Biochemist: What is the target, and where is the site?

Structural biologist: It is a bacterial oxidoreductase of the short-chain dehydrogenase/reductase (SDR) family. The site takes in a strand and the neighboring helices and loops. Every structure and binding outcome here is a computer prediction, not a measurement.

Biochemist: The target sequence is: MTKALLPHLSKGAVIINSTSVTAYKGSEQLLDYSATKGALVAFTRSLSQNLVEKGIRVNAVAPGPVWTPLIPSSFDAEKVSHFGDQVPMKRAGQPYEIAGAYLYLASDESSYMTGQVLHPNGGVIVNS

The starting minibinder, 65 residues long, is: QSEALPVRFPFEKGEDIEVIVQNNDDDGSPYGVEFFYDDKRDSLVVIVYKENGELGNFTLIIQKR

Modelled complex:
């Protein structure tokens, strides 16, 4: 989100920040998931506080590993065979299993939620 | 395989709806973005990914007008 867009947002707008541990090269450790989540939480909370008086909700989704259309063709066979093994459910999520979090946060069904993060991550426990 | 959720969205046909997808990655990785409203399922489908298939960091801004 750039500052240039903030003054032009209409009342009732919904903002959803999203980040994934798998987007951060150089680490597959759960420790990096916690650090990445911390930055997402801080940004989401700060933005929500700045926008709540305008009737704009700001929330986030921090998914675990997700099967996107290009994963099977972009990773070698060994990486594909272990994709998702690090989460308690021992599998990656499907896009439809993640998309529900975005749809819920975008809809009026979540009208009392702002500054919050949903974690469709296959069971990784997140304390914050 | 990606599938639209069957959840009914508050958007109705003919409403002014603005959806902005902002790339938040600072490493310069290319993005592919697929985003559509599926009238038959009355659902919003968003797929945001890097060219290597991983999910990217992004922000969705949805305005109902």
């Amino acid at each position: 989100m750039t500052k240039a867009l903030l003054p032009h947002l209409s009342k009732g707008a919904v903002i959803i920040n999203s980040t994934s541990v798998t987007a951060y090269k150089g680490s597959e450790q759960l420790l990096d998931y916690s650090a990445t989540k911390g930055a997402l939480v801080a940004f989401t909370r700060s933005l929500s506080q700045n926008l709540v008086e305008k009737g704009i909700r700001v929330n986030a989704v921090a998914p675990g590993p997700v099967w996107t259309p290009l994963i099977p063709s972009s990773f070698d066979a060994e990486k594909v065979s272990h994709f998702g093994d690090q989460v308690p459910m021992k599998r990656a999520g499907q896009p439809y299993e993640i998309a529900g979090a975005y749809l819920y946060l975008a809809s009026d069904e979540s009208s009392y939620m702002t500054g919050q993060v949903l974690h469709p991550n296959g069971g990784v426990i997140v304390n914050s | 395989q990606s599938e639209a959720l069957p959840v009914r969205f508050p958007f109705e046909k003919g409403e002014d709806i603005e959806v902005i997808v902002q790339n938040n990655d600072d490493d310069g990785s290319p993005y592919g973005v697929e985003f559509f409203y599926d009238d038959k399922r009355d659902s919003l489908v968003v797929i945001v990914y890097k060219e290597n298939g991983e999910l990217g960091n992004f922000t969705l801004i949805i305005q109902k007008r």

Does a design with F58Y, I62V and R65S lose affinity?

Structural biologist: Yes, predicted affinity is lost, so the start remains the working design. Binder positions 58 and 62 lie in the fifth strand, and 65 at the tail. Neither design docks convincingly, so contacts cannot explain it.

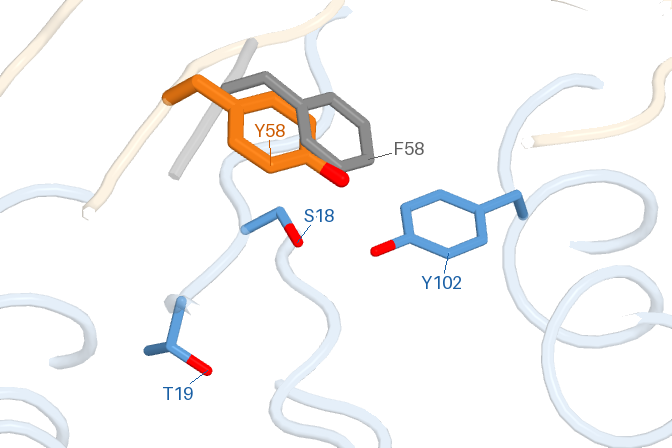
F58Y near target Ser18, Thr19 and Tyr102, with the old side chain gray, the new one orange and target residues blue. Each close-up shows one of several predicted models, with close polar atoms joined by dashes; the text goes by what most predictions agree on, which may be fewer bonds.

Biochemist: How does a design with Q1V, Q22Y and I62A compare?

Structural biologist: It is predicted to bind more weakly than the start. The swaps alter the binder's N-terminus and its second and fifth strands, but with no reliable placement I cannot single one out.

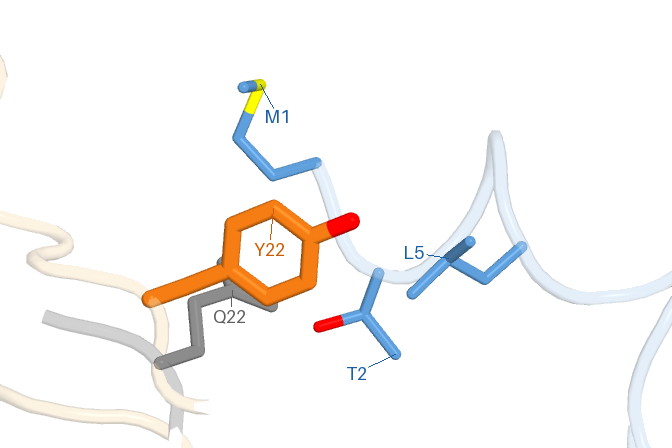
Q22Y near target Met1, Thr2 and Leu5.

Biochemist: Is binding better after E54Y, or not?

Structural biologist: Better, by prediction, and this becomes the working design. The binder now has a defined pose, with its loop residue Tyr54 against target Thr22, Lys25 and Leu70 and hydrogen-bonded to Ser74. A ring with a polar tip plausibly suits that mixed surface.

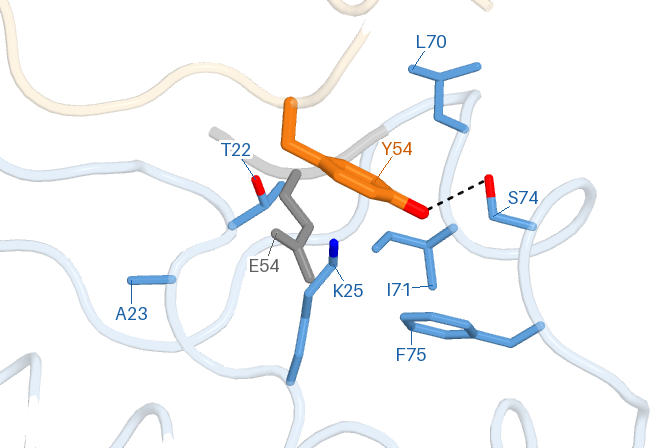
E54Y among target Thr22, Lys25, Leu70 and Ser74.

Biochemist: Is it fair to say that E3Q, R8S and K64Q together outperform the working design?

Structural biologist: No, that design is predicted to underperform. Beforehand, in the binder's first strand, Glu3 lies against target Thr22, Thr68 and Leu70, hydrogen-bonding to Thr68, while Arg8 grazes target Leu103. The backbone of binder Lys64 bonds to target Ser10. With all three charges removed the pose becomes uncertain, and any of the swaps could be responsible.

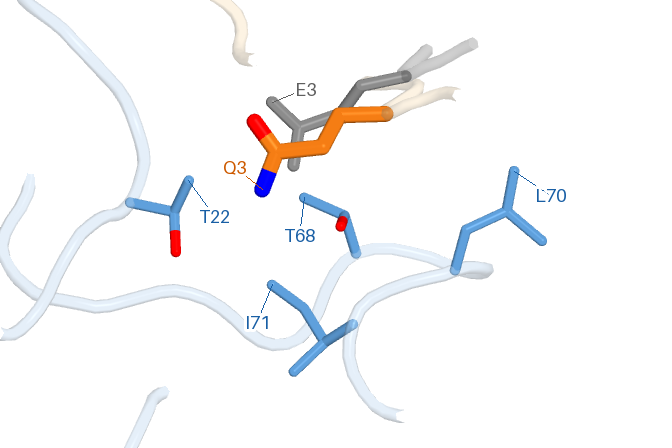
E3Q near target Thr22, Thr68, Leu70 and Ile71.

Biochemist: Would F9L make it bind any differently?

Structural biologist: Yes, more strongly in the model, so the swap is kept. In the binder's first strand, Phe9 rests on target Leu103 and Ala106, whereas Leu9 only brushes those and Tyr102. Binder Pro10 gains target Ala106 and Ser107, and binder Leu60 gains target Tyr102, although some packing elsewhere goes. The smaller hydrophobic side chain may let the binder settle differently against this helix.

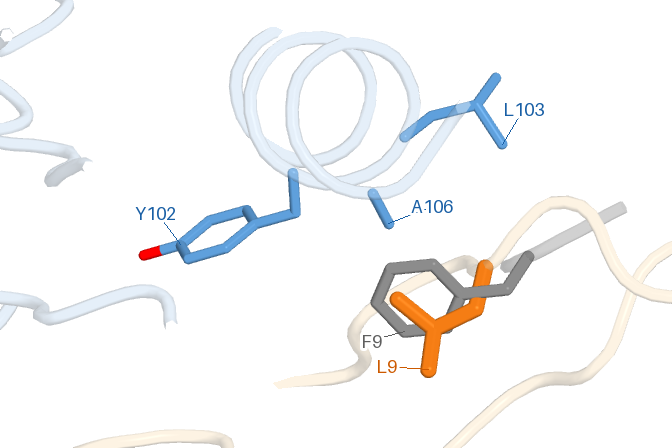
F9L beside target Tyr102, Leu103 and Ala106.

Biochemist: Rate L9P: helps, hurts, or neutral?

Structural biologist: It hurts predicted binding badly, so binder Leu9 stays. Its light contact with the target helix gives way to no dependable pose at all. Proline lacks an amide hydrogen and restricts the backbone, so it probably disrupts the first strand.

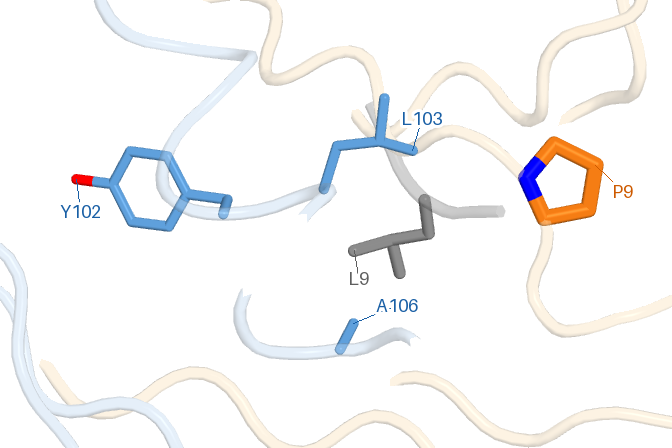
L9P laid onto the earlier design's pose, beside target Tyr102, Leu103 and Ala106.

Biochemist: Does the F35Q design lose affinity?

Structural biologist: No, it gains predicted affinity and becomes the working design. Neither side chain at this third-strand position keeps contact with the target, so the effect looks indirect. Binder Glu3, Leu5 and Leu9 gain packing with target Thr68, Tyr102 and Leu103 respectively, while binder Leu5 leaves target Val21 and binder Pro10 loses its recent contacts.

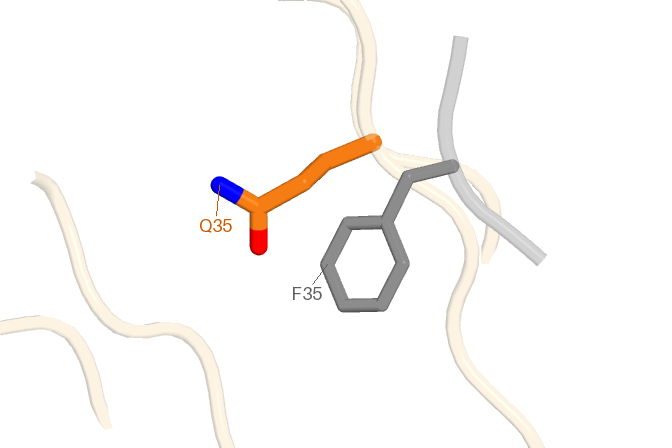
F35Q, with no target residue close enough to draw.

Biochemist: Describe binding with E51D.

Structural biologist: It is modelled as weaker, and the swap is dropped. Neither acid in this binder loop holds on to the target. Elsewhere, binder Leu9 loses target Leu103 and binder Gln22 loses target Met1, but other contacts form, so the cause is unclear.

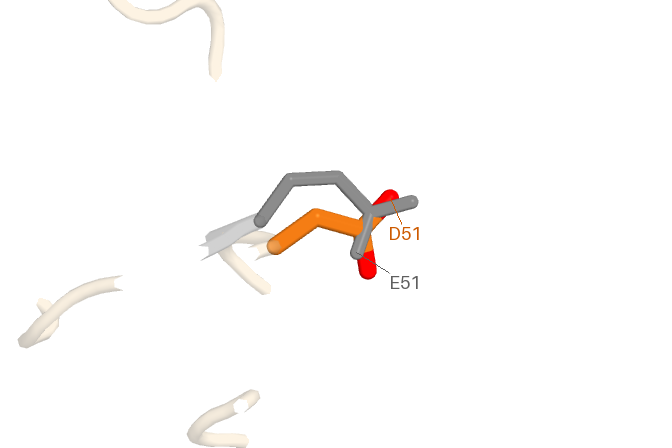
E51D, with no target residue near enough to show.

Biochemist: Is binding better after E3R, Y54E and N57D, or not?

Structural biologist: It's predicted to be far worse, so none is kept. Binder Arg3 retains target Leu70 but loses the glutamate's hydrogen bond to Thr68. Binder Glu54 trades target Leu70 and Ser74 for a salt bridge with Lys25. In the same loop, Asn57 lay against target Thr19, whereas Asp57 bonds to the backbone of target Ser20. Binder Gly56 also loses its backbone bond to that serine. The lost hydrogen bonds may matter, but the swaps cannot be separated.

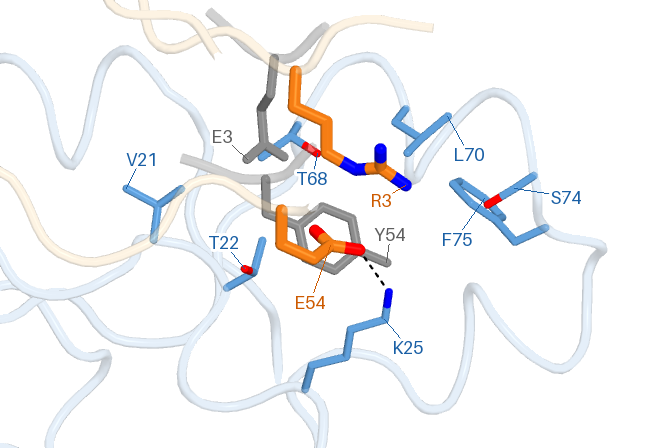
Y54E and E3R near target Thr22, Lys25, Thr68, Leu70 and Ser74.

Biochemist: Can we say Q63L outperforms the working design?

Structural biologist: No, it underperforms in the prediction. Binder Gln63, in the fifth strand, sits against target Leu9 and Ala13 and hydrogen-bonds to both the backbone and side chain of Ser10. Leucine only skims target Leu9 and Ala13, and its side chain cannot make those bonds, which likely explains the loss.

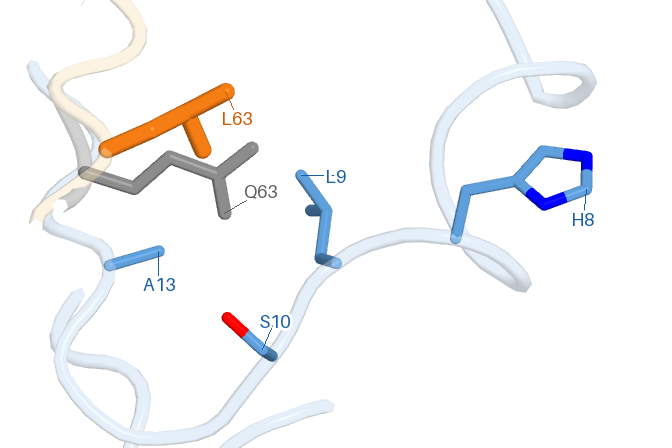
Q63L beside target His8, Leu9, Ser10 and Ala13.

Biochemist: Would S2R change binding?

Structural biologist: No, predicted binding is essentially the same, and binder Ser2 stays. Neither serine nor arginine has a lasting target contact at this end of the first strand, so the added charge seems to find no partner.

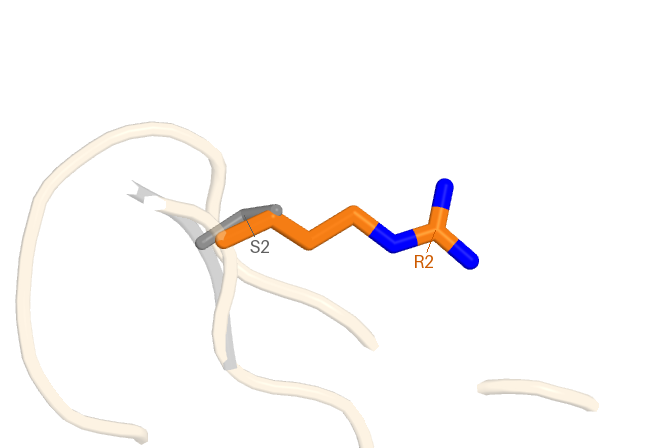
S2R, with no target residue within drawing range.

Biochemist: Does Q22V help, hurt, or neither?

Structural biologist: It is computed to be neutral, so the working design stands. In the binder's second strand, Gln22 contacts target Met1 and Leu5, while valine keeps only Met1. Binder Leu55 gains target Val21, perhaps offsetting that.

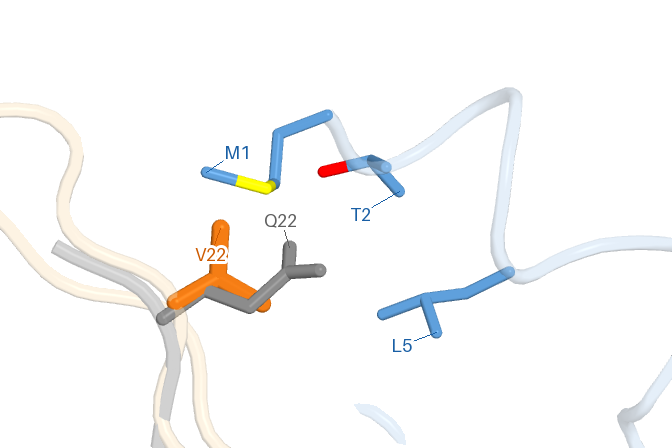
Q22V near target Met1, Thr2 and Leu5.

Biochemist: Does L55Y cost affinity?

Structural biologist: Yes, predicted affinity falls, and leucine stays. Tyr55 preserves this binder loop's backbone bond to target Ser20 and adds packing against Val21. Binder Ile20 also gains target Leu5, but binder Leu9 loses target Leu103. The larger ring may shift the binder unfavorably despite the added contacts.

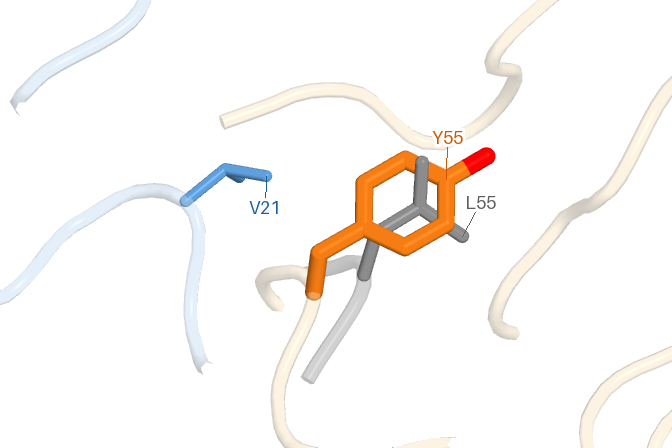
L55Y beside target Val21.

Biochemist: How does a design with P6R, G14D and Y54E compare?

Structural biologist: It is predicted to bind more tightly, and all three carry forward. Binder Arg6 grazes target Ala99 as proline did, and loop position 14 has no steady contact either way. Binder Glu54 gives up tyrosine's bond to target Ser74, keeps Leu70, hydrogen-bonds to Thr22 and forms a salt bridge with Lys25. Binder Leu5 gains target Ala99, and binder Asn57 bonds to the backbone of target Ser20.

Removing proline may improve the first strand, but no swap is isolated. Glu54 also occurs in the start and in a much poorer design, so its value seems to depend on its surroundings.

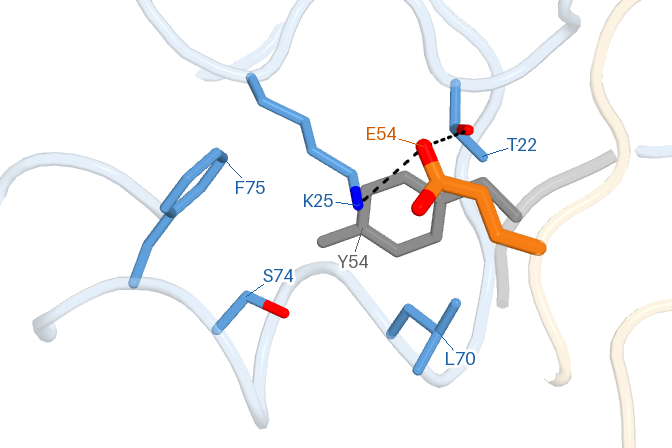
Y54E among target Thr22, Lys25, Leu70, Ser74 and Phe75.

Biochemist: Is binding better with G56D?

Structural biologist: No, it's worse in the model, so glycine stays. Binder Gly56 makes a backbone-to-backbone hydrogen bond with target Ser20, while aspartate merely rests against that residue. Binder Asn57 loses its bond there too, and binder Phe58 loses target Tyr102. Glycine probably permits a loop shape that aspartate disfavors.

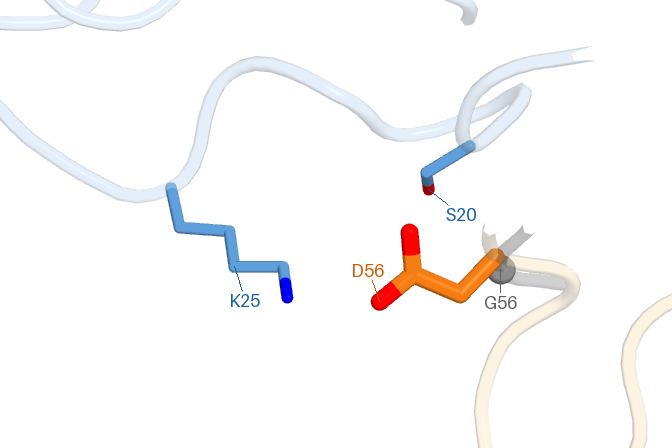
G56D near target Ser20 and Lys25.

Biochemist: Would you say R6H, R8G and I62L together outperform the working design?

Structural biologist: No, they are expected to underperform and are dropped. Binder positions 6 and 8 still just brush target Ala99 and Leu103 respectively. Binder Leu62 keeps the backbone pairing with target Val14 and adds Ala106. Despite some gains elsewhere, binder Leu5, Phe58 and Gln63 lose target Ala99, Tyr102 and Leu9 respectively. Glycine might loosen the first strand, though the blame could be shared.

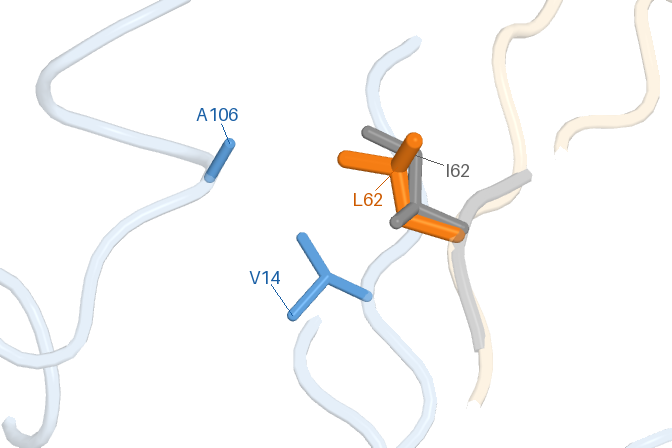
I62L beside target Val14 and Ala106.

Biochemist: Would A4I leave it binding any differently?

Structural biologist: Yes, it is predicted to bind more strongly, and the swap is kept. Binder Ala4 has no persistent contact, and Ile4 only grazes target Pro95. However, binder Ser2 now meets target Pro69, and the backbone of binder Gly53 hydrogen-bonds to target Thr68 and Leu70. Beta-branched isoleucine favors strands, so it may help position this end of the binder.

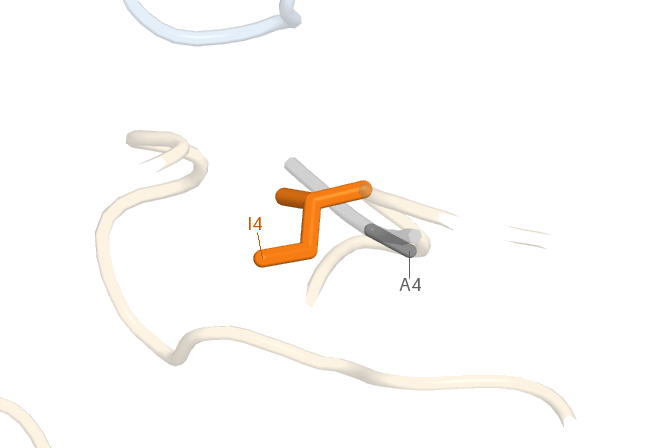
A4I, with no target residue close enough to be drawn.

Biochemist: Which design is best overall?

Structural biologist: That one, with a confidently modelled interface and far better predicted binding than the start. It carries A4I, P6R, F9L, G14D and F35Q, with position 54 back to glutamate.

Its sequence is: QSEILRVRLPFEKDEDIEVIVQNNDDDGSPYGVEQFYDDKRDSLVVIVYKENGELGNFTLIIQKR

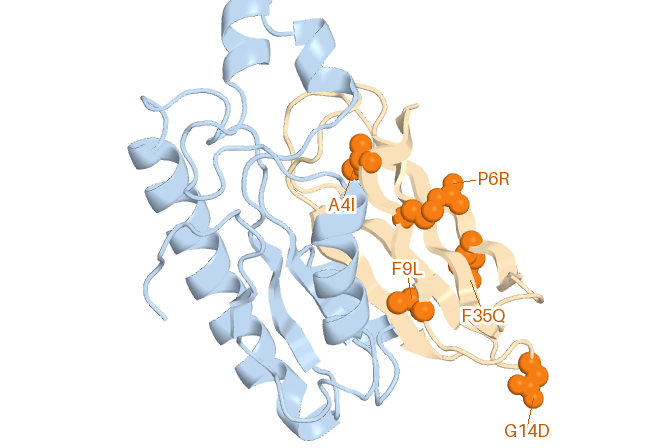
The whole final complex, with the target pale blue, the binder pale orange and side chains that differ from the start as orange spheres.

Biochemist: So what does this target want from a binder?

Structural biologist: The predictions favor a strand paired with the target's own, joining the backbones of binder Phe58, Leu60 and Ile62 to target Ser18, Ile16 and Val14. Hydrophobic side chains add to that: binder Leu5, Val7 and Leu9 cover the target helix from Ile98 to Leu103, and binder Ile61 meets target Met1, Leu9 and Ile15.

They also favor polar amides at either end of the pairing, with binder Gln63 bonding to target His8 and Ser10, and binder Asn57 to target Thr19 and Ser20. The binder's loop grips through the backbones of Gly53 and Leu55 and prefers glycine at 56. Position 54 can lay either tyrosine or glutamate against target Leu70, depending on context. Binder Ile4 and Gln35 appear to help indirectly.

In the binder, the predictions argue most strongly against proline at 9 and the combination of E3R, Y54E and N57D. They also disfavor leucine at 63, aspartate at 51 or 56, and aromatic bulk in place of leucine at 9 or 55.